The target is the phosphonate C-P lyase system protein PhnG from Rhizobium album, and the binder is an 81-residue miniprotein.

Target sequence: MTPRSAVPEAEDRRDWMGVLARAPLDLLRASVEGRRPEARRLVGPEVGRIQLRATAPVTGTPFHLGEATVTRCVVEIDGRHGYAVVLGSDAERAELAAVLDALLQDPHRHATLAAELLEPAAAAITERRRRKAGAAQATAAHFFTAARTP

Starting design: MSLEELFVDLLSVLIAGSKDSLSLANDLVVEIIESQDMSKEDKINFLENVESEVKEFFKEFPNYEESKSIISKGLEIVKSQ

Predicted structure:
């Protein structure tokens, strides 16, 4: 068992689902270009809105962070289920991430996808985080969502 | 890690559905229960949003009942605090 060929440890899948949700879109597109099996869509891609709350420090009154927008997608490829939930209104990302999640579970494809997609995507995410002066990767994605607020 | 990212992460672990992913889902729920950065009401709101997603979108998956049970147990613990 090696990390690059390992499938399906829960922590490994959690990690690559996070990478897929944040990866540059061009890299996601390139990874499926011309050669993917036909995916069966079970859910979406569809946009959802959720209300998440945090207590406001100033008044102690519950304070809405506001409406969080997510896009979810579930696909099936060769008996493997791919799932993505991504922040924002992004149907293409959600579908590509779900497809790639399913493909990453295939031991014949995993090592190639890890090297050609996950490693470059993680590097791109790390560089984005470094530019944001040490803010968490989640904060960069959060800023992206918050910038849509009036 | 933002609440939105934690929400997405917990859903992802629940739907992955392996024995290891369900153990990790329990661990994430415990982290929420024990958080000192969330009020009781915030924890309930978070877990109820997760429960709603599970009930709406996970019915067709084999891990549906266990996903519901994990979230329901977490809600019981928080509500009893």
């Amino acid at each position: 068992m090696t990390p690059r060929s390992a499938v399906p440890e829960a922590e490994d899948r959690r990690d690559w689902m996070g990478v897929l949700a944040r990866a540059p879109l061009d890299l996601l597109r390139a990874s499926v270009e011309g050669r993917r099996p036909e995916a069966r869509r079970l859910v979406g891609p569809e946009v959802g809105r959720i209300q998440l709350r945090a207590t406001a420090p100033v008044t102690g009154t519950p304070f809405h962070l506001g409406e969080a927008t997510v896009t979810r997608c579930v696909v099936e490829i060769d008996g493997r289920h791919g799932y993505a939930v991504v922040l924002g209104s992004d149907a293409e990302r959600a579908e590509l991430a779900a497809v790639l999640d399913a493909l990453l579970q295939d031991p014949h494809r995993h090592a190639t996808l890890a090297a050609e997609l996950l490693e470059p995507a993680a590097a791109a995410i790390t560089e984005r985080r470094r530019r944001k002066a040490g803010a968490a990767q989640a904060t960069a994605a959060h800023f992206f969502t918050a910038a849509r607020t009036p | 890690m933002s609440l939105e990212e934690l929400f997405v992460d917990l859903l992802s672990v629940l739907i992955a559905g392996s024995k290891d992913s369900l153990s990790l889902a329990n661990d994430l729920v415990v982290e929420i229960i024990e958080s000192q950065d969330m009020s009781k009401e915030d924890k309930i709101n978070f877990l109820e949003n997760v429960e709603s997603e599970v009930k709406e979108f996970f019915k067709e998956f084999p891990n549906y009942e266990e996903s519901k049970s994990i979230i329901s147990k977490g809600l019981e613990i928080v509500k009893s605090q």

Every structure and every binding effect described here is computed rather than measured, and any of them may be mistaken.

What happens in round 1, when the starting design takes the mutations E4V and D9E in helix 1 and F61G in a loop?

Result: With E4V, D9E and F61G together, the binder is predicted to bind worse, so the starting design stays the running best. Before the change, the binder's E4 lies against the target's L52, A68 and L87, and its F61 against the target's V74 and H81, while D9 has no steady contact. The changed binder is not placed with confidence, so its new contacts can't be read. Glycine has no side chain to replace F61's ring, which may be part of the loss.

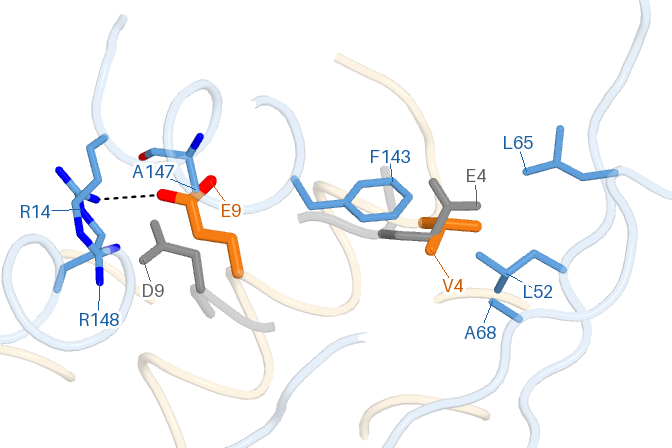
Close-up of E4V and D9E, with the old side chains gray, the new ones orange and target residues including R14, L52 and A68 blue. Only one of the repeated predictions is pictured each time, with dashes for its possible hydrogen bonds; the text follows the consensus of the predictions, so the two can differ.

Round 2 returns to the starting design and makes S12I in helix 1, D42E and F57Y in helix 3, and F58L in a loop. Does this set help or hurt?

Result: The binder with S12I, D42E, F57Y and F58L is predicted to bind far better, and it becomes the running best. The whole pose shifts. I12 now packs against the target's R14 and M17, where S12 only grazed M17 and Y83. L58 gains a contact with the target's Y83, and Y57 hydrogen-bonds to the target's E46 and R72. E42 keeps a hydrogen bond to the target's T55 but loses the one to that residue's backbone. A larger, hydrophobic side chain at 12 plausibly suits M17, though four mutations share the credit.

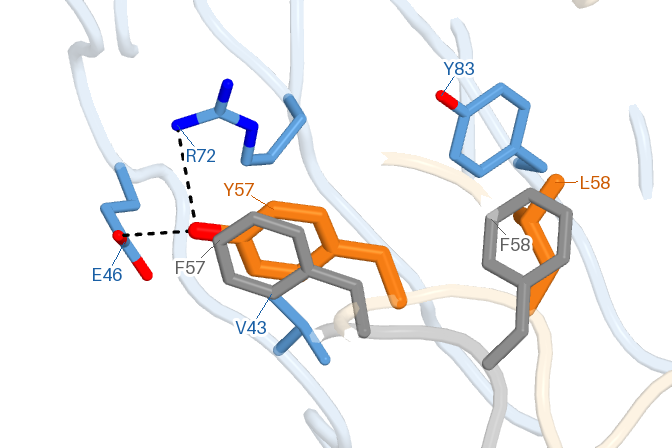
Close-up of F57Y and F58L beside the target's V43, E46, R72 and Y83.

Round 3 puts E42W in helix 3 and E60D in the loop after it. Is a large aromatic ring at 42 an advantage?

Result: Carrying E42W and E60D, the binder is predicted to bind worse, and the running best is unchanged. W42 still touches the target's A54, but E42's contact with R53 and hydrogen bond to T55 are gone. Nearby, the binder's N45 and N49 both lose hydrogen bonds to the backbone of the target's Q51, and F61 loses H81. Tryptophan's bulk may disturb the polar contacts around it. E60 made only faint contact before, and D60 makes no steady one.

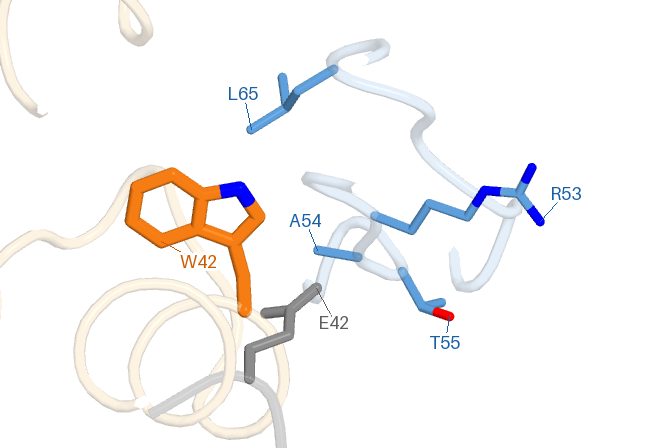
Close-up of E42W beside the target's R53, A54, T55 and L65.

In round 4 the mutations are E4F and A16I in helix 1, S21M in helix 2 and S39F in a loop. Does more hydrophobic surface pay?

Result: E4F, A16I, S21M and S39F leave a binder that is predicted to bind worse, so none is kept. Yet F4 packs on more of the target than E4 did, meeting I50, L52, V70 and L87. I16 trades the target's R14 for A10 and R13, M21 settles on A10, and F39 reaches G60 and P62. Against that, the binder's V8 loses L87, L11 loses V85, and D9 swaps its salt bridge with the target's R22 for one with R14. The contacts don't settle which change costs most.

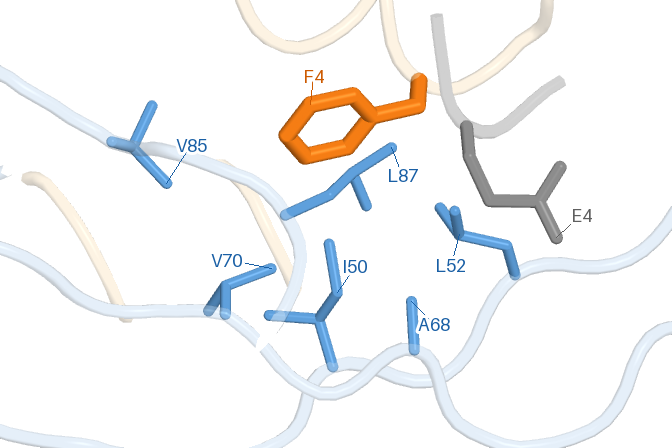
Close-up of E4F beside the target's I50, L52, A68, V70, V85 and L87.

Round 5 reverses a charge with D20K in helix 2, and adds Y57F in helix 3 and F61M in a loop. Where does the prediction go?

Result: The binder is predicted to bind better with D20K, Y57F and F61M, and all three are carried forward. K20 now lies against the target's E11, where D20 had no steady contact; opposite charges there are a likely help. F57 gives up its hydrogen bonds to the target's E46 and R72 but still packs on both, and on V43. M61 keeps contact with Y83, gains a hydrogen bond to it through its own backbone, and loses H81. No single mutation can be credited.

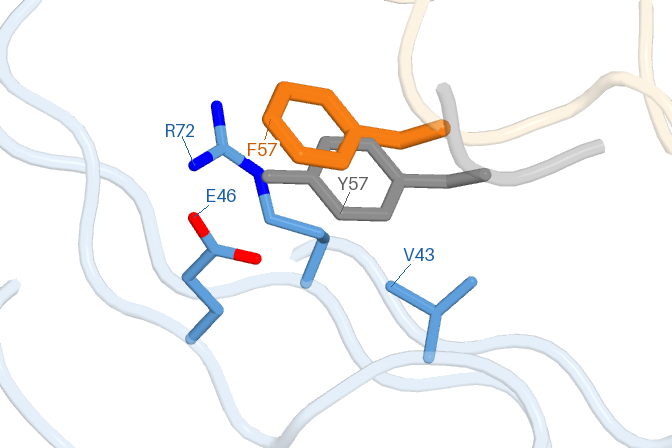
Close-up of Y57F beside the target's V43, E46 and R72.

Round 6 tries L3F and F7L, which move an aromatic ring from one helix 1 position to another, along with S39G in a loop. Is the ring's position important?

Result: L3F, F7L and S39G give a binder that is predicted to bind far worse, and the running best stands. F3 gains the target's L52 and F63 in place of R53, but L7 only brushes I50, A68 and V70, where F7 packed firmly on I50 and L52. The pose also shifts, and the binder's E42 and N49 lose contacts with A54 and L52. Leucine's smaller side chain may fill this hydrophobic patch less well. Residue 39 has no steady contact either way.

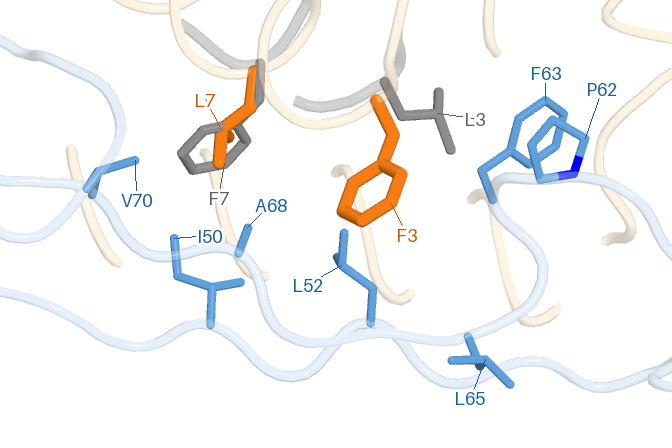
Close-up of L3F and F7L beside target residues including I50, L52, F63 and A68.

Round 7 introduces two tryptophans, A16W in helix 1 and N45W in helix 3, and neutralizes a charge with E42Q in helix 3. Can the interface take them?

Result: Here the prediction falls sharply: with A16W, N45W and E42Q the binder is predicted to bind far worse, and nothing is kept. In the running best, A16 packs on the target's R14, E42 on A54, and N45's side chain hydrogen-bonds to the backbone of Q51. The new complex has no trustworthy placement, so the fate of those contacts is unknown. Two side chains this much larger may simply not fit.

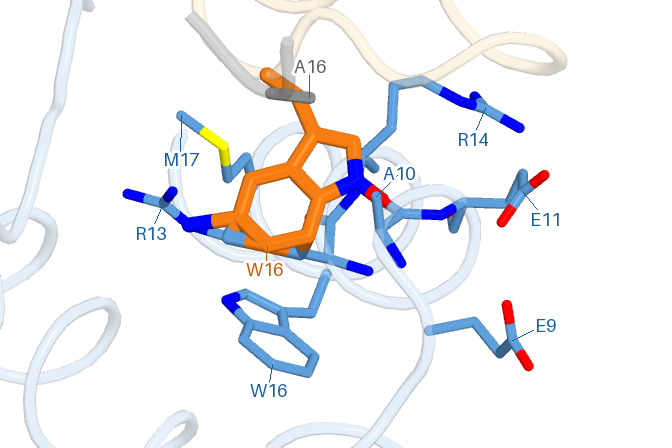
Close-up of A16W beside target residues including A10, R13, R14 and M17.

Round 8 replaces two hydrophobic residues with polar ones, I12S in helix 1 and L58Q in a loop. Does the interface tolerate the switch?

Result: With I12S and L58Q the binder is predicted to bind far worse, so I12 and L58 remain. I12's packing on the target's R14 and M17 shrinks to a faint touch on V85, and Q58 has no steady contact where L58 met Y83. The pose shifts, and the binder's I15, A16 and S18 lose contacts with M17, R14 and A10. Losing hydrophobic surface at both positions probably contributes, but the two aren't separated.

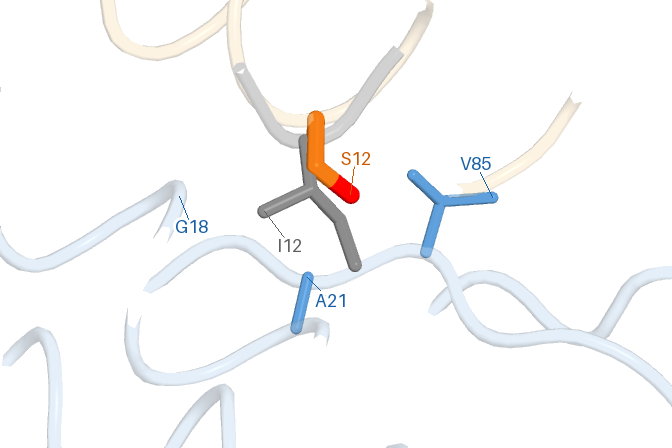
Close-up of I12S, the old binder laid onto the new pose, with the target's G18, A21 and V85.

Round 9 goes opposite ways at two sites: V13S in helix 1 becomes polar, and N45M in helix 3 becomes hydrophobic. What is the combined effect?

Result: The pair V13S and N45M is predicted to bind far worse, and is dropped. S13 still packs on the target's R14, as V13 did. M45 moves onto P57 and loses N45's hydrogen bond to the backbone of the target's Q51, a bond methionine's side chain is poorly suited to replace. The pose shifts as well: the binder's S18 and K19 gain hydrogen bonds to E11, while V8 loses V85 and L24 loses R14.

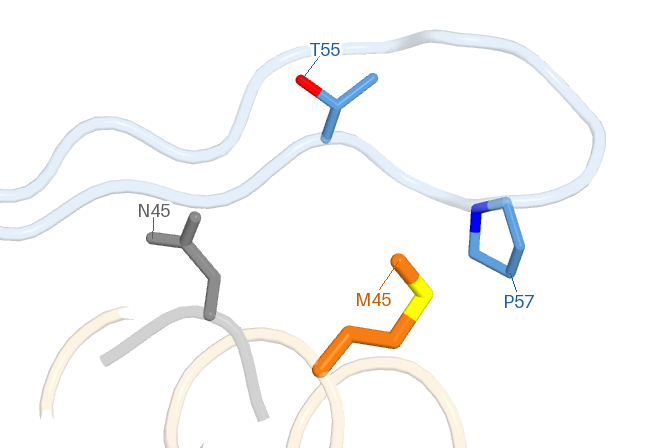
Close-up of N45M, the old binder laid onto the new pose, with the target's T55 and P57.

Round 10 stays within helix 1, with E4M, E5I and L11I. Two acids give way to hydrophobic residues, and a leucine changes shape. Better or worse?

Result: E4M, E5I and L11I make a binder that is predicted to bind far worse, and the running best holds. Beforehand, E4 packs on the target's L52 and A68, E5 lightly touches R22 and L87, and L11 grazes V85. The model gives no reliable placement afterward. Removing E5's negative charge near the positive R22 may hurt, but three mutations arrive together.

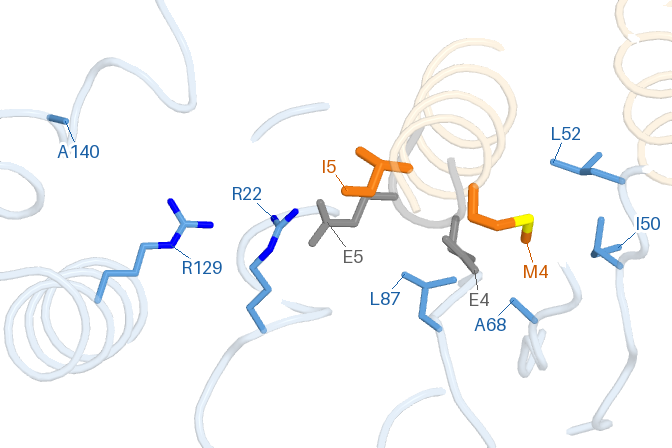
Close-up of E4M and E5I beside target residues including R22, I50, L52, A68 and L87.

Round 11 makes L11A in helix 1 and L24P in helix 2. How well does the second helix accept a proline?

Result: Together, L11A and L24P are predicted to bind far worse, so both leucines stay. L24 packed on the target's R14 and A147, but P24 only skims E11 and R14. A11 lightly touches Y83 instead of V85. The pose shifts, the binder's F7 loses L52, and M61 loses its backbone's hydrogen bond to Y83. Proline tends to disrupt helices, which may explain part of the fall.

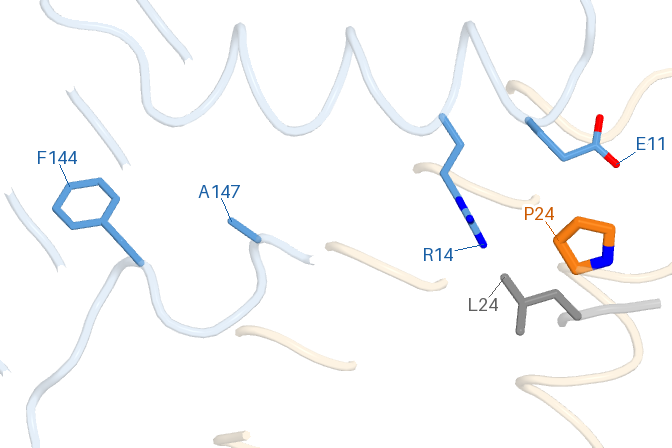
Close-up of L24P beside the target's E11, R14, F144 and A147.

Round 12 changes D9F in helix 1, and K20H and S21W in helix 2. Can two aromatic rings replace an acid and a serine?

Result: With D9F, K20H and S21W the binder is predicted to bind far worse, and the running best is retained. D9 had a salt bridge with the target's R22 and a contact with F143, K20 packed on E11, and S21 barely met A10 and E11. The new complex isn't confidently placed. Phenylalanine has no charge to offer R22, a probable cost, though the other two mutations may matter too.

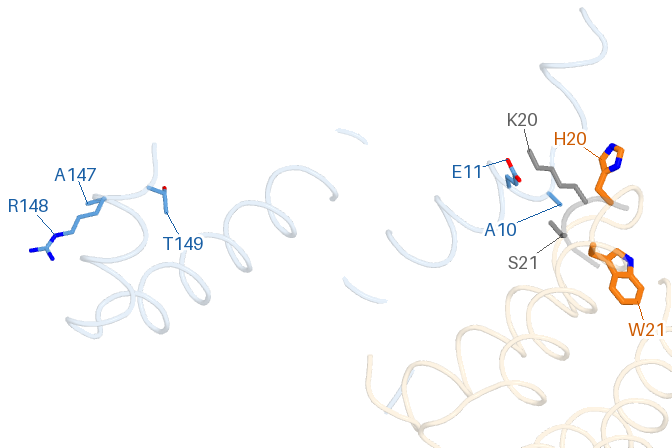
Close-up of S21W and K20H beside the target's A10, E11, A147, R148 and T149.

Round 13 makes one mutation, N49S in helix 3, which swaps one polar side chain for a smaller one. Does trimming help?

Result: N49S alone is predicted to bind better, and S49 is carried forward. S49 keeps the hydrogen bond to the backbone of the target's Q51 while giving up N49's packing on I50 and L52. Close by, the binder's F46 now packs on L52, and N45 packs on Q51 but loses its hydrogen bond to that residue's backbone. The smaller side chain may leave room for its neighbors, although the contacts don't fully explain the gain.

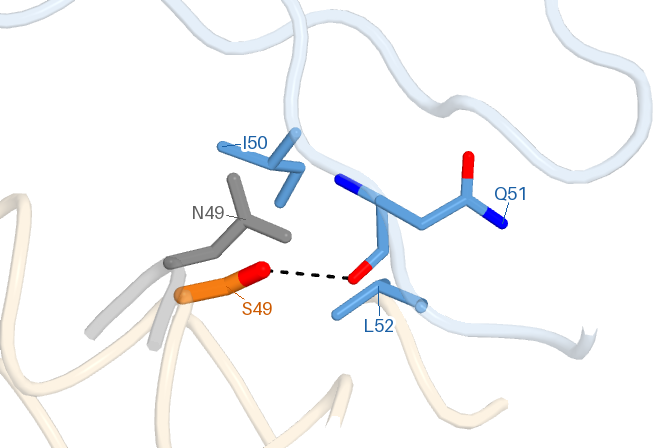
Close-up of N49S beside the target's I50, Q51 and L52.

Round 14 combines L6I, L11M and A16W in helix 1 with E41W in helix 3. What does this larger, more hydrophobic set do?

Result: L6I, L11M, A16W and E41W yield a binder that is predicted to bind far worse, and all four are discarded. W16 packs on the target's R13 rather than R14, M11 barely reaches V85 where L11 packed on it, and W41 keeps the contact with A54. Residue 6 has no steady contact before or after. The pose shifts, costing the binder's L24 its contact with R14 and M61 its backbone's hydrogen bond to Y83. Tryptophan's size at 16 is one possible cause among several.

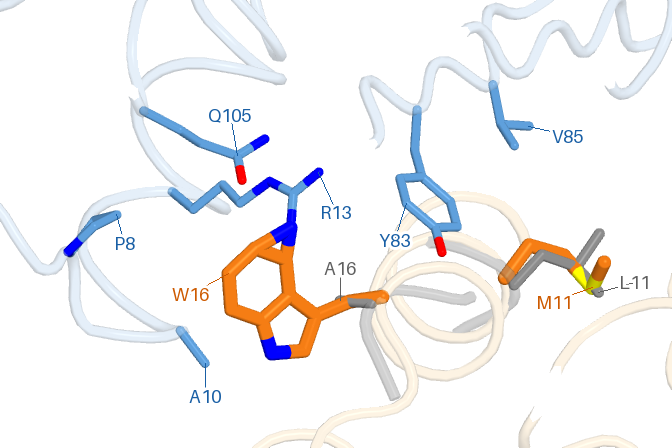
Close-up of A16W and L11M, the old binder laid onto the new pose, with target residues including R13, Y83 and V85.

Round 15 shrinks one helix 3 residue with E42S and enlarges another with F57W. Is the trade worthwhile?

Result: Yes, with E42S and F57W the binder is predicted to bind better, and this pair enters the running best. W57 packs on the target's V43, R72, V74 and V85, gaining two hydrophobic neighbors and losing E46. S42 only lightly touches R53 and A54. The pose shifts, and N45 loses its hydrogen bond to the backbone of R53. The larger aromatic surface at 57 is a plausible benefit, but E42S arrives with it.

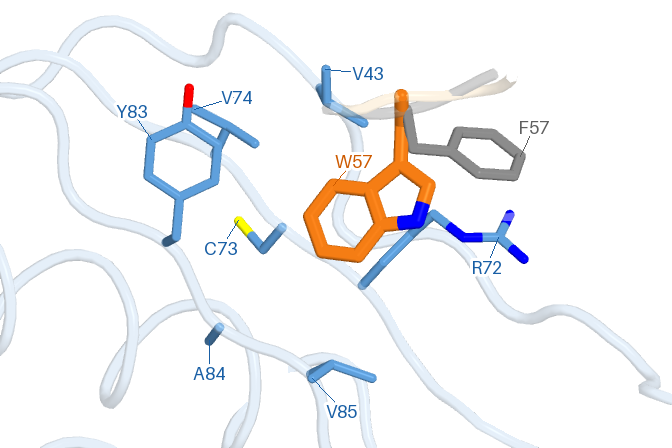
Close-up of F57W beside target residues including V43, R72, V74, Y83 and V85.

Round 16 adds polar groups to helix 1 with F7Y and V13D, and makes S18T in a loop. Does a new negative charge near the target's arginines help?

Result: The binder with F7Y, V13D and S18T is predicted to bind far worse, so the running best stays. This happens even though D13 forms a salt bridge with the target's R14, T18 touches A10, E11 and R14, and Y7 still packs on I50 and V70. Elsewhere, the binder's K20 loses its packing and salt bridge with E11, and L24 loses R14. Tyrosine's added polar group may be unwelcome beside I50 and V70, but the contacts don't account for so large a drop.

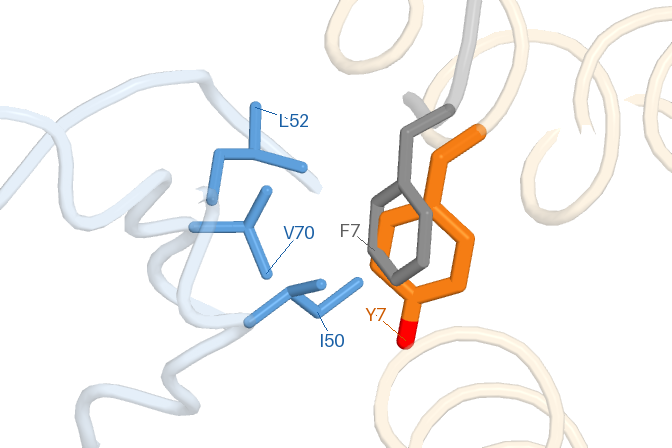
Close-up of F7Y beside the target's I50, L52 and V70.

Round 17 tries L11M in helix 1, W57F in helix 3 and E66K in helix 4. Does returning to phenylalanine at 57 matter in this company?

Result: L11M, W57F and E66K are predicted to bind far worse as a set, and none is kept. F57 regains the target's E46 but loses V74 and V85. M11 makes only faint contact with Y83 and V85, where L11 packed on V85, and residue 66 has no steady contact in either form. The smaller ring at 57 may cost something, but this round can't separate it from the rest.

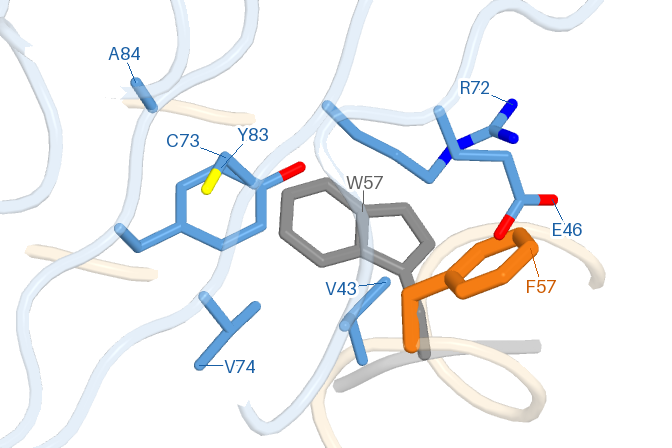
Close-up of W57F beside target residues including V43, E46, R72, V74 and Y83.

Round 18 tests W57F alone on the running best. What does the ring at 57 do by itself?

Result: By itself, W57F is predicted to bind worse, so W57 stays. F57 packs on the target's V43, E46 and R72, while W57 packs on V43, R72, V74 and V85. With nothing else changed, the loss belongs to this mutation, probably because the smaller ring covers less hydrophobic surface.

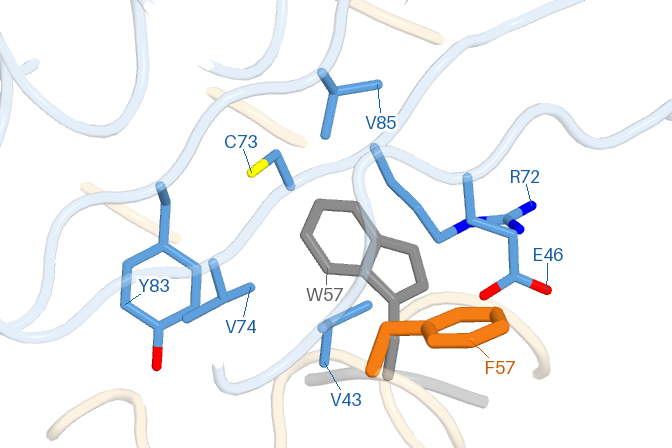
Close-up of W57F beside target residues including V43, E46, R72, V74 and V85.

Round 19 makes W57F once more, now with I15A in helix 1 and L24H in helix 2. Does the company change the outcome?

Result: With I15A, L24H and W57F the binder is predicted to bind better, and it replaces the running best. H24 keeps L24's packing on the target's R14 and adds a hydrogen bond to it. A15 gives up M17 but holds Y83, and its backbone hydrogen-bonds to R13. F57 again trades V74 and V85 for E46. K20 loses its salt bridge with E11 and sits near the like-charged R14. Since W57F alone looked unfavorable, I15A, L24H or both seem to outweigh it here; H24's added polar contact may help.

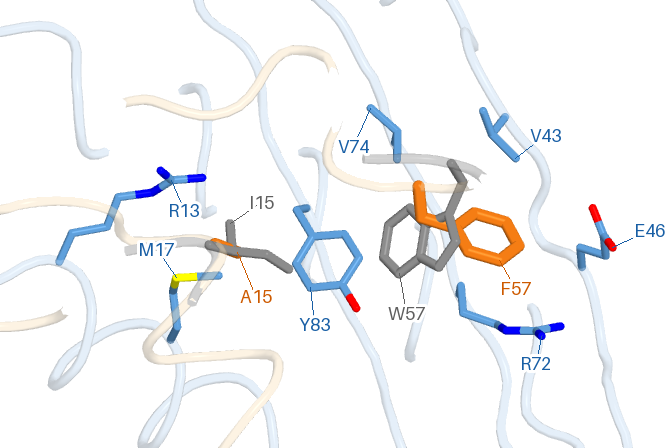
Close-up of W57F and I15A beside target residues including R13, M17, E46, R72 and Y83.

The best design overall is the one from round 19, predicted to bind far better than the starting design. It differs from the start by S12I, I15A, D20K, L24H, D42S, N49S, F58L and F61M.

Final design: MSLEELFVDLLIVLAAGSKKSLSHANDLVVEIIESQDMSKESKINFLESVESEVKEFLKEMPNYEESKSIISKGLEIVKSQ

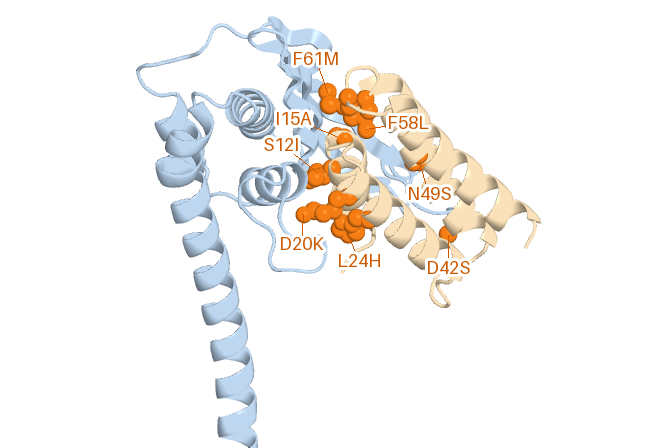
The whole final complex, with the target pale blue, the binder pale orange and the side chains that differ from the start shown as orange spheres.

What does this target want from a binder? The predictions favor a hydrophobic helix 1 face, with F7 against the target's I50, L52 and V70, L11 against V85, and I12 against R14 and M17. Every replacement tried at 7 or 11 sits in a losing round, as does I12S, but always in company. E4 also stays: valine, phenylalanine and methionine there all come in losing sets.

Near the target's arginines, they favor D9 paired with R22 and H24 bonded to R14. Charge alone is no guarantee, since V13D gains a salt bridge in a round that fares far worse.

On helix 3, small or polar side chains look best facing the strand edge around Q51 to A54. N45 bonds to the target's backbone, and both large hydrophobic replacements fall in losing rounds. N49S is the clearest gain, because it was tested alone. S42 belongs to a winning pair, whereas W42 and Q42 belong to losing sets.

Position 57 wants an aromatic ring against V43 and R72. Tryptophan beats phenylalanine in the one isolated comparison, yet the final design carries phenylalanine, so tryptophan there remains worth testing. L58 and M61 suit the area around Y83.

What to avoid, on these predictions, is tryptophan at 16, 42 or 45, proline at 24, and polar replacements for I12 and L58. Most of these warnings come from combined mutations, so they are leads to test singly, not settled rules.